# Recognition of a Hymenobacter STAS/SEC14 domain by a minibinder

The target is a STAS/SEC14 domain-containing protein from an unclassified Hymenobacter.

Target sequence: MEELRCLLNSPGLRVSYDVPNSWLYAQWRGTHDAASIKMHADGIATCLAAQPCSKILSDHSELTSSWYGMAPWISGHYFDRLATLGVAYFAWVHTAGYHDRVTIERACFLLDCPVVAIFSDVASAYDWLQRCPGKNSRLGWAQQKASPIA

Starting binder sequence: SMKLREIPISDPNVTFMVDEENPERVFIAVKVPGGIINKGARLESLDQLREFVPEETFREIVRKHREYLAEL

Co-folded model of the target and the binder:
Amino acid sequence: MEELRCLLNSPGLRVSYDVPNSWLYAQWRGTHDAASIKMHADGIATCLAAQPCSKILSDHSELTSSWYGMAPWISGHYFDRLATLGVAYFAWVHTAGYHDRVTIERACFLLDCPVVAIFSDVASAYDWLQRCPGKNSRLGWAQQKASPIA
Amino acid sequence: SMKLREIPISDPNVTFMVDEENPERVFIAVKVPGGIINKGARLESLDQLREFVPEETFREIVRKHREYLAEL
């Protein structure tokens, strides 16, 4: 059984469907300017249209450029589009640069949906996403009041 | 730029902040293992925060926000 099904693979972005977990794994790589970020975000949206799911693990740890100045677009366009396509939980693995972290944090404060959590490593993001409500965690969910995902 | 005032609360995993220039806007930062969730809300929609914190923490946030507003 293949655990990761490749949906998109370019030098700047690989998107895979994680079959056991029923989520998208987006691996951002290399250098992007604003136009490249937006073009690759369109690619993620196309993947969601083809393979609907409510969770994304977005791995930015291998980026060599920053999303500086992108906070309004991230919160006003990117996340809104993902939410419209059915994304409820988004795990963001940031780069080591502090500029990127501040940009991400500010984008998240204004966001109604999806629920975004910010991590410094993929393993922590993975574990958090598994605990979020969804297909793979629905057993027992109907018996519980809304539990804090924190 | 936004100027946030931290208001102490009992829950060690939650940071509660108020926008000093627009005190009807509040923000929480919630610790999770290896990460953090940042969430904002406005006074008229504070219920959005219930999903992110225990009920006791939510009630304390609402109470302390009300107290903060009353002293302005």
């Amino acid at each position: 059984m293949e655990e990761l099904r490749c949906l998109l693979n370019s030098p700047g972005l690989r998107v895979s469907y994680d079959v056991p977990n029923s989520w998208l794994y987006a691996q951002w790589r290399g250098t992007h300017d604003a136009a490249s970020i937006k073009m690759h975000a369109d690619g993620i949206a196309t993947c969601l249209a083809a393979q609907p799911c409510s969770k994304i693990l977005s791995d930015h740890s291998e980026l060599t450029s920053s999303w500086y100045g992108m906070a309004p677009w991230i919160s006003g366009h990117y996340f809104d589009r993902l939410a419209t396509l059915g994304v409820a939980y988004f795990a963001w693995v940031h780069t080591a640069g502090y500029h990127d972290r501040v940009t991400i944090e500010r984008a998240c404060f204004l966001l109604d949906c999806p629920v975004v959590a910010i991590f410094s490593d993929v393993a922590s993001a993975y574990d958090w996403l598994q605990r979020c409500p969804g297909k793979n965690s629905r057993l027992g969910w109907a018996q519980q009041k809304a539990s804090p995902i924190a | 730029s936004m100027k946030l005032r931290e208001i102490p609360i009992s829950d060690p995993n939650v940071t509660f902040m108020v926008d000093e220039e627009n005190p009807e806007r509040v923000f929480i930062a919630v610790k999770v293992p290896g990460g953090i969730i940042n969430k904002g809300a406005r006074l008229e929609s504070l219920d959005q925060l219930r999903e992110f914190v225990p009920e006791e923490t939510f009630r304390e946030i609402v109470r302390k926000h009300r107290e903060y507003l009353a002293e302005l």

No experiment supports the structures or binding outcomes described here; all are computed predictions.

## The binder's sheet and the target's F109

The first candidate carries the edits M2V, L4P and F27M. In the starting binder, M2 lies in a loop that grazes the target's R106 and F109, L4 in the first strand has no lasting contact, and F27 in the third strand rests against F109. Predicted affinity increases, and this candidate becomes the incumbent.

V2 now meets the target's F109 and L110, P4 meets F109, and M27 reaches both C108 and F109. The binder's D19 and R25 also close in on F109, with R25 extending to L110. A flexible methionine in place of a rigid ring may let the sheet settle around this hydrophobic patch, although any of the three edits could be responsible.

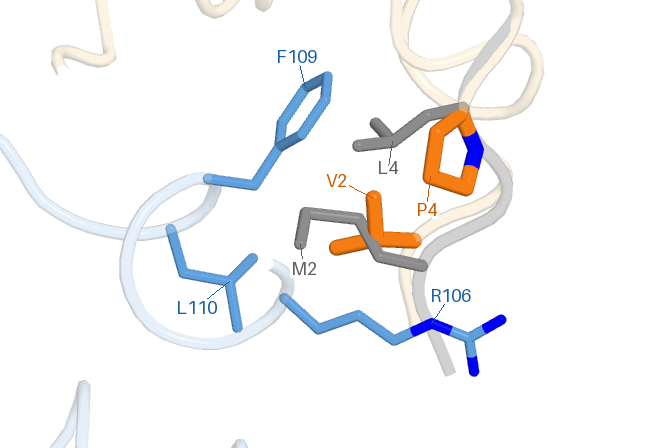
M2V and L4P near the target's R106, F109 and L110, with the earlier binder overlaid on the new pose; old side chains are gray, new ones orange and target residues blue. The close-ups each come from a single predicted structure, whose polar contacts are dashed; the text goes by what most predictions agree on, which may be fewer bonds.

## The binder's fourth strand and its surroundings

The next candidate combines P33Y and Q48W. The binder's loop residue P33 brushes the target's F119, S124 and R131, while Q48, in the first helix, brushes D112. It scores far below the incumbent. No reliable binding arrangement emerges, so there are no new contacts to interpret. Large rings may be hard to fit at these margins, or the loop may need proline's rigidity.

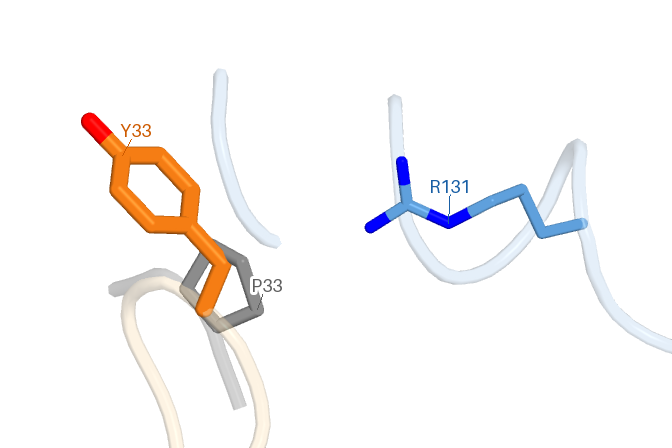
P33Y shown with the target's R131.

I36A and F52A both shorten hydrophobic side chains. I36, in the binder's fourth strand, forms a main-chain hydrogen bond with the target's I118, and F52, in the first helix, lies against the target's V115 and I149. The pair is predicted to be harmful and is dropped.

A36 keeps the hydrogen bond, but the binder moves, and its A52 and I37 now touch the target's W141. Losing the aromatic cover over V115 and I149 is a plausible cause, though F52A is not tested alone.

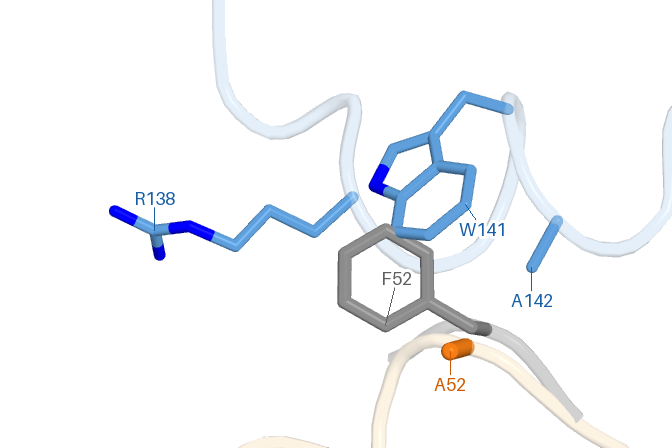
F52A near the target's R138, W141 and A142, with the earlier binder overlaid on the new pose.

Another candidate brings together I37G, A41L and Q48N. The binder's I37 nestles against the target's A117 and W128, whereas its A41 and Q48 only skim D112. This design underperforms severely in silico, and the prediction settles on no trustworthy complex. Glycine removes a hydrophobic side chain and loosens a strand, which could undermine the interface, but the other edits may contribute.

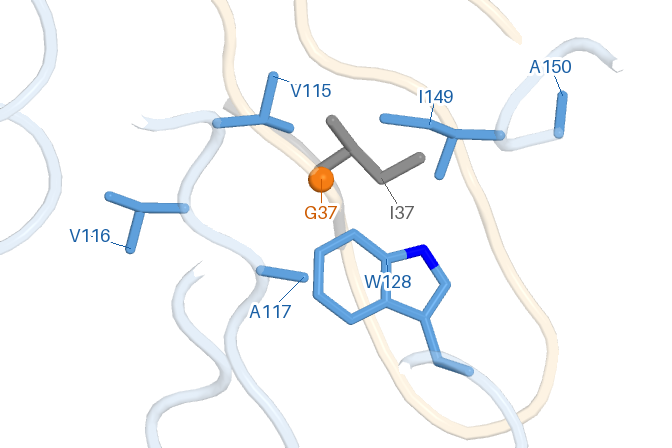
I37G amid the target's V115, V116, A117, W128, I149 and A150.

I37A changes the same contact with A117 and W128, this time alongside N38Y. The binder's N38 touches the target's C108 and shares a main-chain hydrogen bond with V116. Predicted affinity is essentially unchanged, and the incumbent stays.

A37 still reaches A117 and W128 and adds the target's W141. Y38 keeps the bond to V116, lies against E105, C108 and I118, and hydrogen bonds to E105. Elsewhere, the binder's V32 gains contact with W128, while its G34 loses a main-chain bond to the target's S120. Gains and losses may cancel; in this pairing, at least, position 37 can be small.

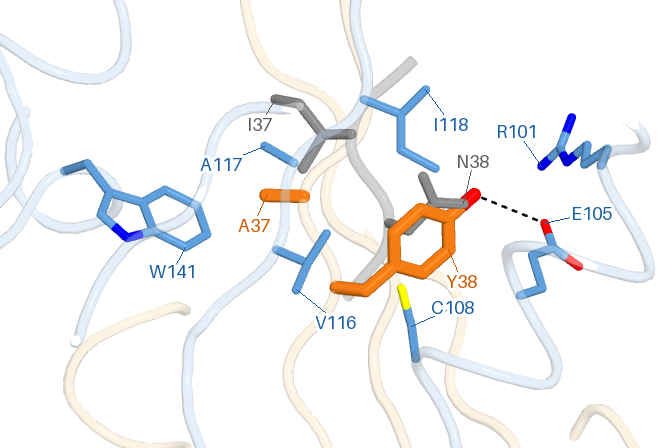
N38Y and I37A among target residues including E105, C108, V116, A117, I118 and W141.

G34S and N38D alter the binder's loop glycine, which bonds to the backbone of the target's S120, and the asparagine beside C108 and V116. Together they are predicted to be very harmful.

S34 loses its hydrogen bond and only grazes F119, S120 and S124. D38 retains the asparagine's contacts but places a negative charge near the target's E105. The binder's I36 and K39 pick up R101 and V115 respectively, while its M27 leaves C108 and its V32 leaves F119. Charge repulsion is a likely cost, and serine may also distort a loop suited to glycine.

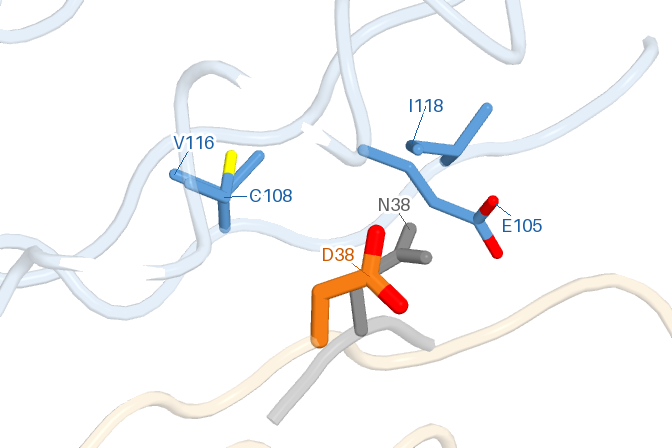
N38D beside the target's E105, C108, V116 and I118.

V26I and E51I fall at positions with little direct involvement: the binder's V26, in the third strand, just reaches the target's F109, and its helical E51 has no persistent partner. The candidate scores well below the incumbent. It docks differently, with I26 making no stable contact and I51 brushing the target's W141. These contacts do not explain the decline.

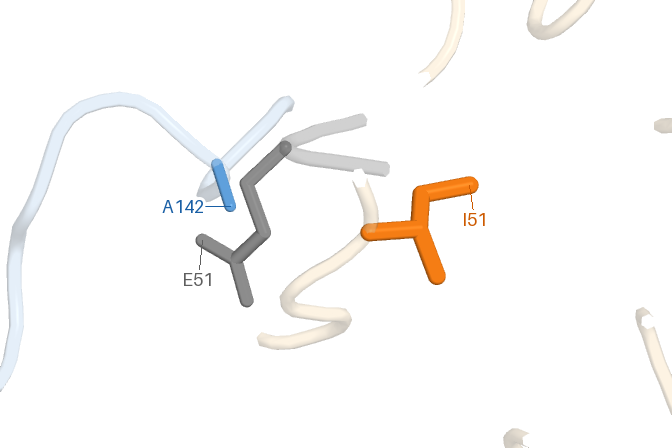
E51I near the target's A142, with the earlier binder overlaid on the new pose.

V18E, D19E and I37K follow. In the binder's second strand, V18 skims the target's F109 and D19 leans on it; I37 sits against A117 and W128. Predicted affinity decreases sharply, and no dependable placement is found. Lysine would bring a charge into a hydrophobic site, and glutamate at 18 might disturb the binder's own fold, but their effects cannot be separated.

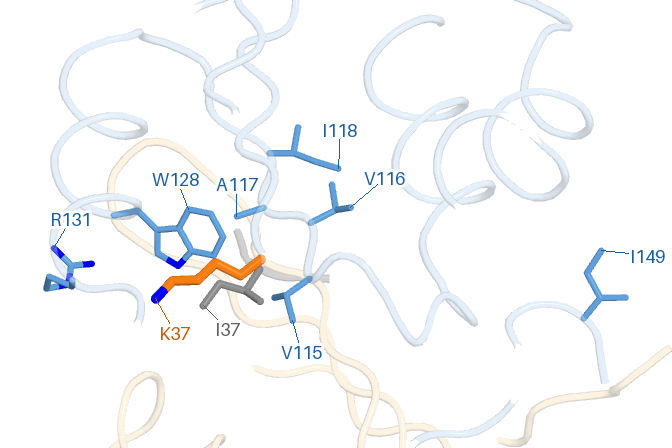
I37K among target residues including V115, A117, W128, R131 and I149.

The next edits are I36N and N38L. The binder's I36 and N38 pair through their backbones with the target's I118 and V116, and N38 also touches C108. This candidate outperforms the incumbent in silico and replaces it.

Both main-chain bonds survive, and L38 spreads across the target's E105, C108 and I118. The binder gives up the bond from G34 to S120 and the contact from I37 to A117. Leucine probably helps by filling the space between the target's helix and strand with nonpolar surface, though a contribution from N36 remains possible.

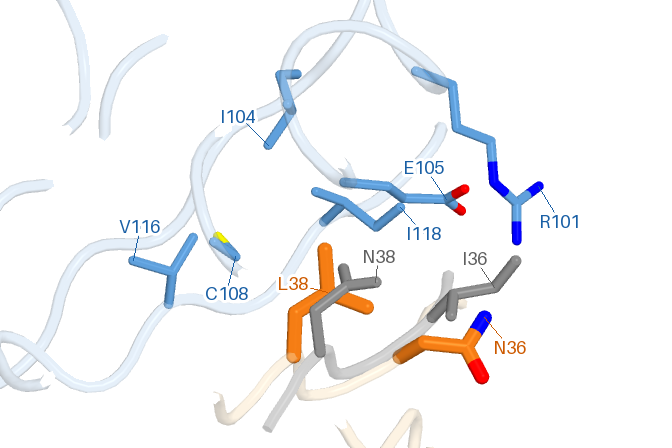
N38L and I36N near the target's R101, I104, E105, C108, V116 and I118.

## The junction of the target's helix, loop and strand

G40S and S45N are tried on the new incumbent. The binder's G40, in the fourth strand, lightly touches the target's C108 and L111, while its loop residue S45 has no regular contact. The edits are predicted to be harmless but bring no clear gain, and are not kept.

S40 hydrogen bonds to the backbone of C108 and L111 and meets F109; N45 stays unengaged. The new bonds may do little more than replace bonds to water.

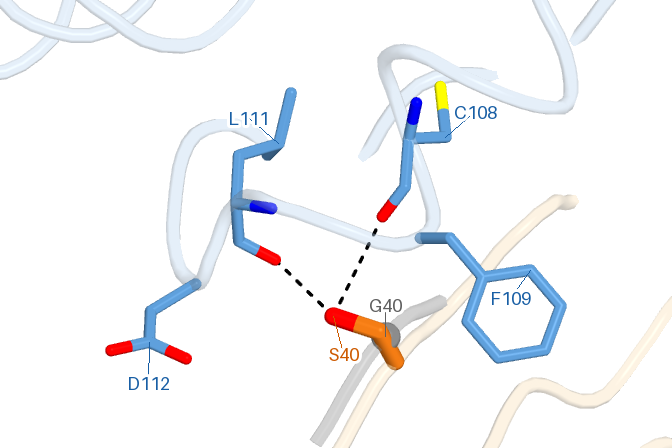
G40S beside the target's C108, F109, L111 and D112.

L38P comes with E51G. The binder's L38 covers the target's E105, C108 and I118 and bonds to V116, while its E51 has no fixed partner. The candidate scores about level with the incumbent, which is retained.

Proline has no backbone NH, and the bond to V116 disappears, yet its ring keeps leucine's side-chain contacts and adds F109. G51 grazes the target's K145 and A146. The binder's I37 regains A117, and its K39 bonds to the backbone of L111 and forms a salt bridge with D112, while its V2, P4 and D19 withdraw from F109. Nonpolar filling at 38, with these compensations, appears able to offset the lost bond.

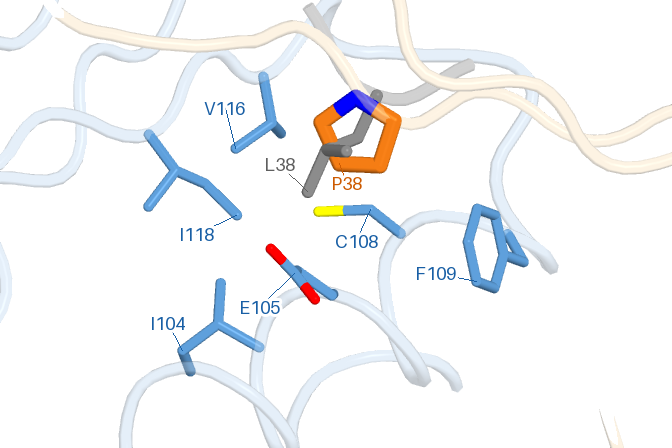
L38P amid the target's I104, E105, C108, F109, V116 and I118.

M27F and L38N restore two starting residues. In the incumbent, M27 spans the target's E105, C108 and F109, and L38 spans E105, C108 and I118. The reversal is predicted to be strongly harmful.

F27 touches F109 and L110 instead, and N38 keeps only C108 and the bond to V116. The binder's D19 loses F109, while its F52 gains W141. Both edited side chains have left E105, suggesting that coverage of this stretch of helix matters, though their shares of the loss are unknown.

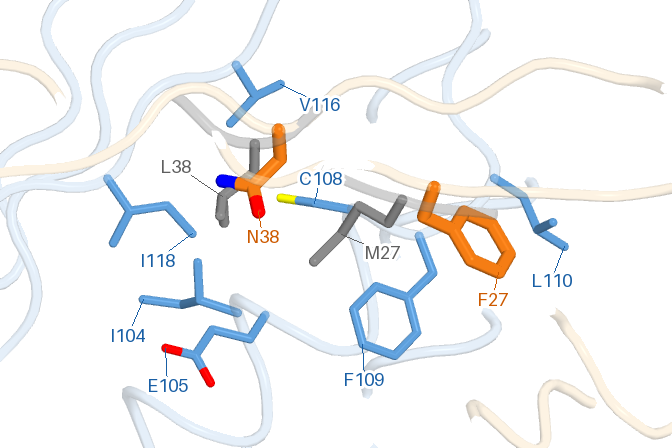
L38N and M27F with target residues including E105, C108, F109, L110, V116 and I118.

P4A and L38T replace the binder's proline against the target's F109 and its leucine against E105, C108 and I118. The candidate underperforms by a wide margin in silico.

A4 still touches F109, although the binder's D19 no longer does. T38 keeps C108 and the main-chain bond to V116, and adds another bond to that residue's backbone, but misses E105 and I118. The binder's G34 recovers its bond to S120. As with asparagine, a small polar side chain seems to leave the site underfilled, though P4A may share the blame.

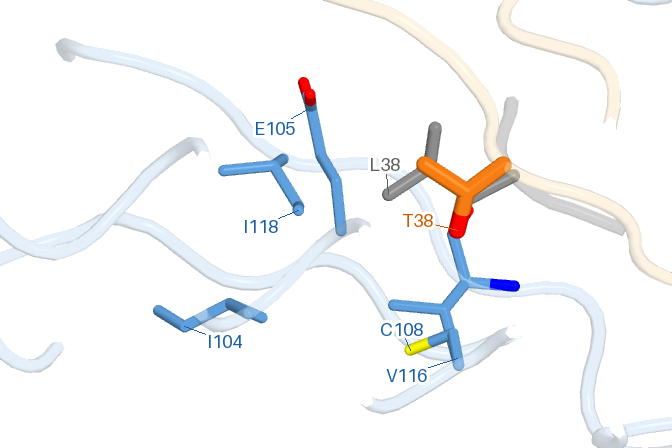
L38T near the target's I104, E105, C108, V116 and I118.

## The flanks of the interface

V32Y and G34V enlarge two neighbouring binder residues. V32, in the third strand, fits against the target's F119 and W128, and G34 passes lightly over I118, F119, S120 and S124. Predicted affinity decreases steeply.

The binder is displaced: Y32 only brushes the target's W128, R131 and Q144, and V34 only F119 and S124. The binder's R25 also loses L110. Added bulk probably crowds this corner, consistent with the earlier decline when serine replaced G34.

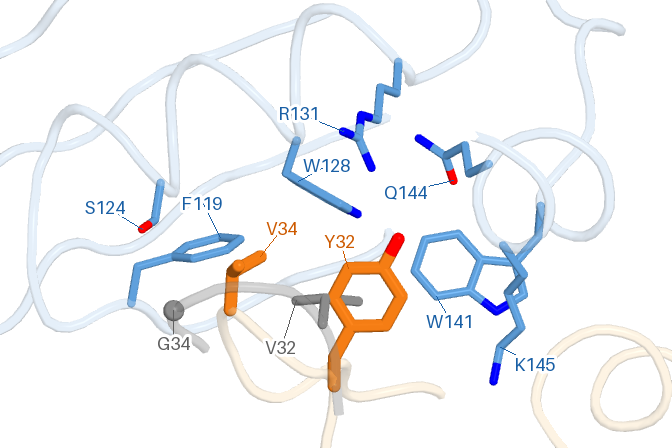
V32Y and G34V near target residues including F119, S124, W128, R131 and Q144.

V2I, P4F and V30L make up another candidate. The binder's V2 contacts the target's F109 and L110, its P4 contacts F109, and its third-strand V30 has no sustained contact. This combination scores far below the incumbent.

F4 still meets F109, but I2 and the binder's M17 lose hold. L30 grazes the target's W141, the binder's F52 gains that same residue, and its K39 bonds to the backbone of L111. Larger side chains may disrupt the close fit around F109 despite being hydrophobic.

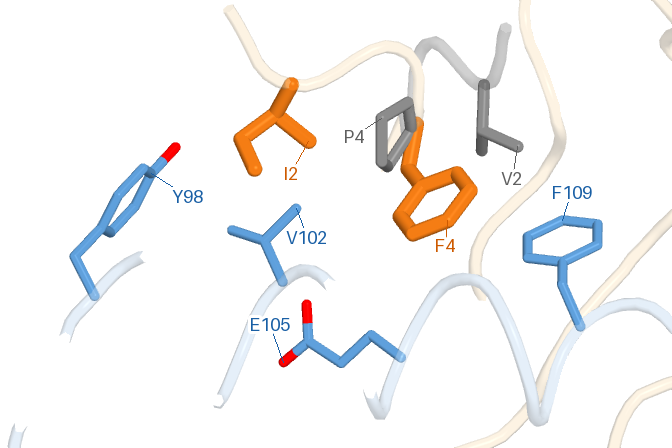
V2I and P4F near the target's Y98, V102, E105 and F109, with the earlier binder overlaid on the new pose.

N36I is combined with G40S and V53I. The binder's N36 pairs with the backbone of the target's I118, its G40 skims C108 and L111, and its loop residue V53 has no enduring contact. The candidate performs on a par with the incumbent in silico and is not adopted.

I36 preserves the pairing, S40 again bonds to C108 and L111 and touches F109, and I53 stays unengaged. The binder's G34 regains its bond to S120. Since isoleucine returns to 36 without an evident penalty, leucine at 38 is the likelier source of the earlier gain.

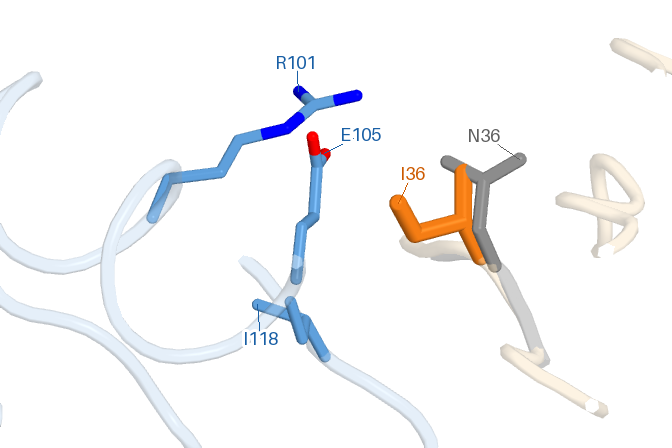
N36I beside the target's R101, E105 and I118.

## The interface as a whole

The best design carries M2V, L4P, F27M, I36N and N38L. It scores far above the starting binder, and its interface is predicted with confidence.

Final binder sequence: SVKPREIPISDPNVTFMVDEENPERVMIAVKVPGGNILKGARLESLDQLREFVPEETFREIVRKHREYLAEL

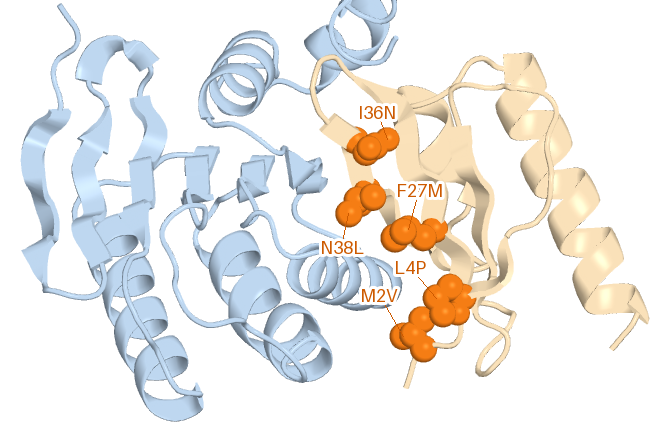
The final complex, with the target pale blue, the binder pale orange and side chains that differ from the start shown as orange spheres.

Because the edits come in groups, the preferences of individual positions are inferences. The predictions favor a binder whose fourth strand pairs with the target's strand, from binder 36 to I118 and from binder 38 to V116. Position 36 accepts isoleucine or asparagine. Position 38 appears to need a largely nonpolar side chain that reaches E105, C108 and I118: leucine is the preferred choice, and tyrosine and proline are tolerated in the combinations tried.

Around the target's F109 and L110, the predictions favor compact V2 and P4 and flexible M27, supported by the binder's M17, D19 and R25. On the other side, they favor hydrophobic V32 against the target's F119 and W128, hydrophobic I37 against W128 and I149, and aromatic F52 against V115. The binder's K39 bonds to the backbone of the target's D112, and its R42 supplies a positive charge for a salt bridge with that residue.

The designs predicted to bind best avoid small polar or acidic residues at 38, glycine or lysine at 37, and added bulk at 2, 4 and 32 to 34. Extra hydrogen bonds alone bring no clear predicted benefit; closely fitted nonpolar side chains on either side of the paired strand appear to matter more.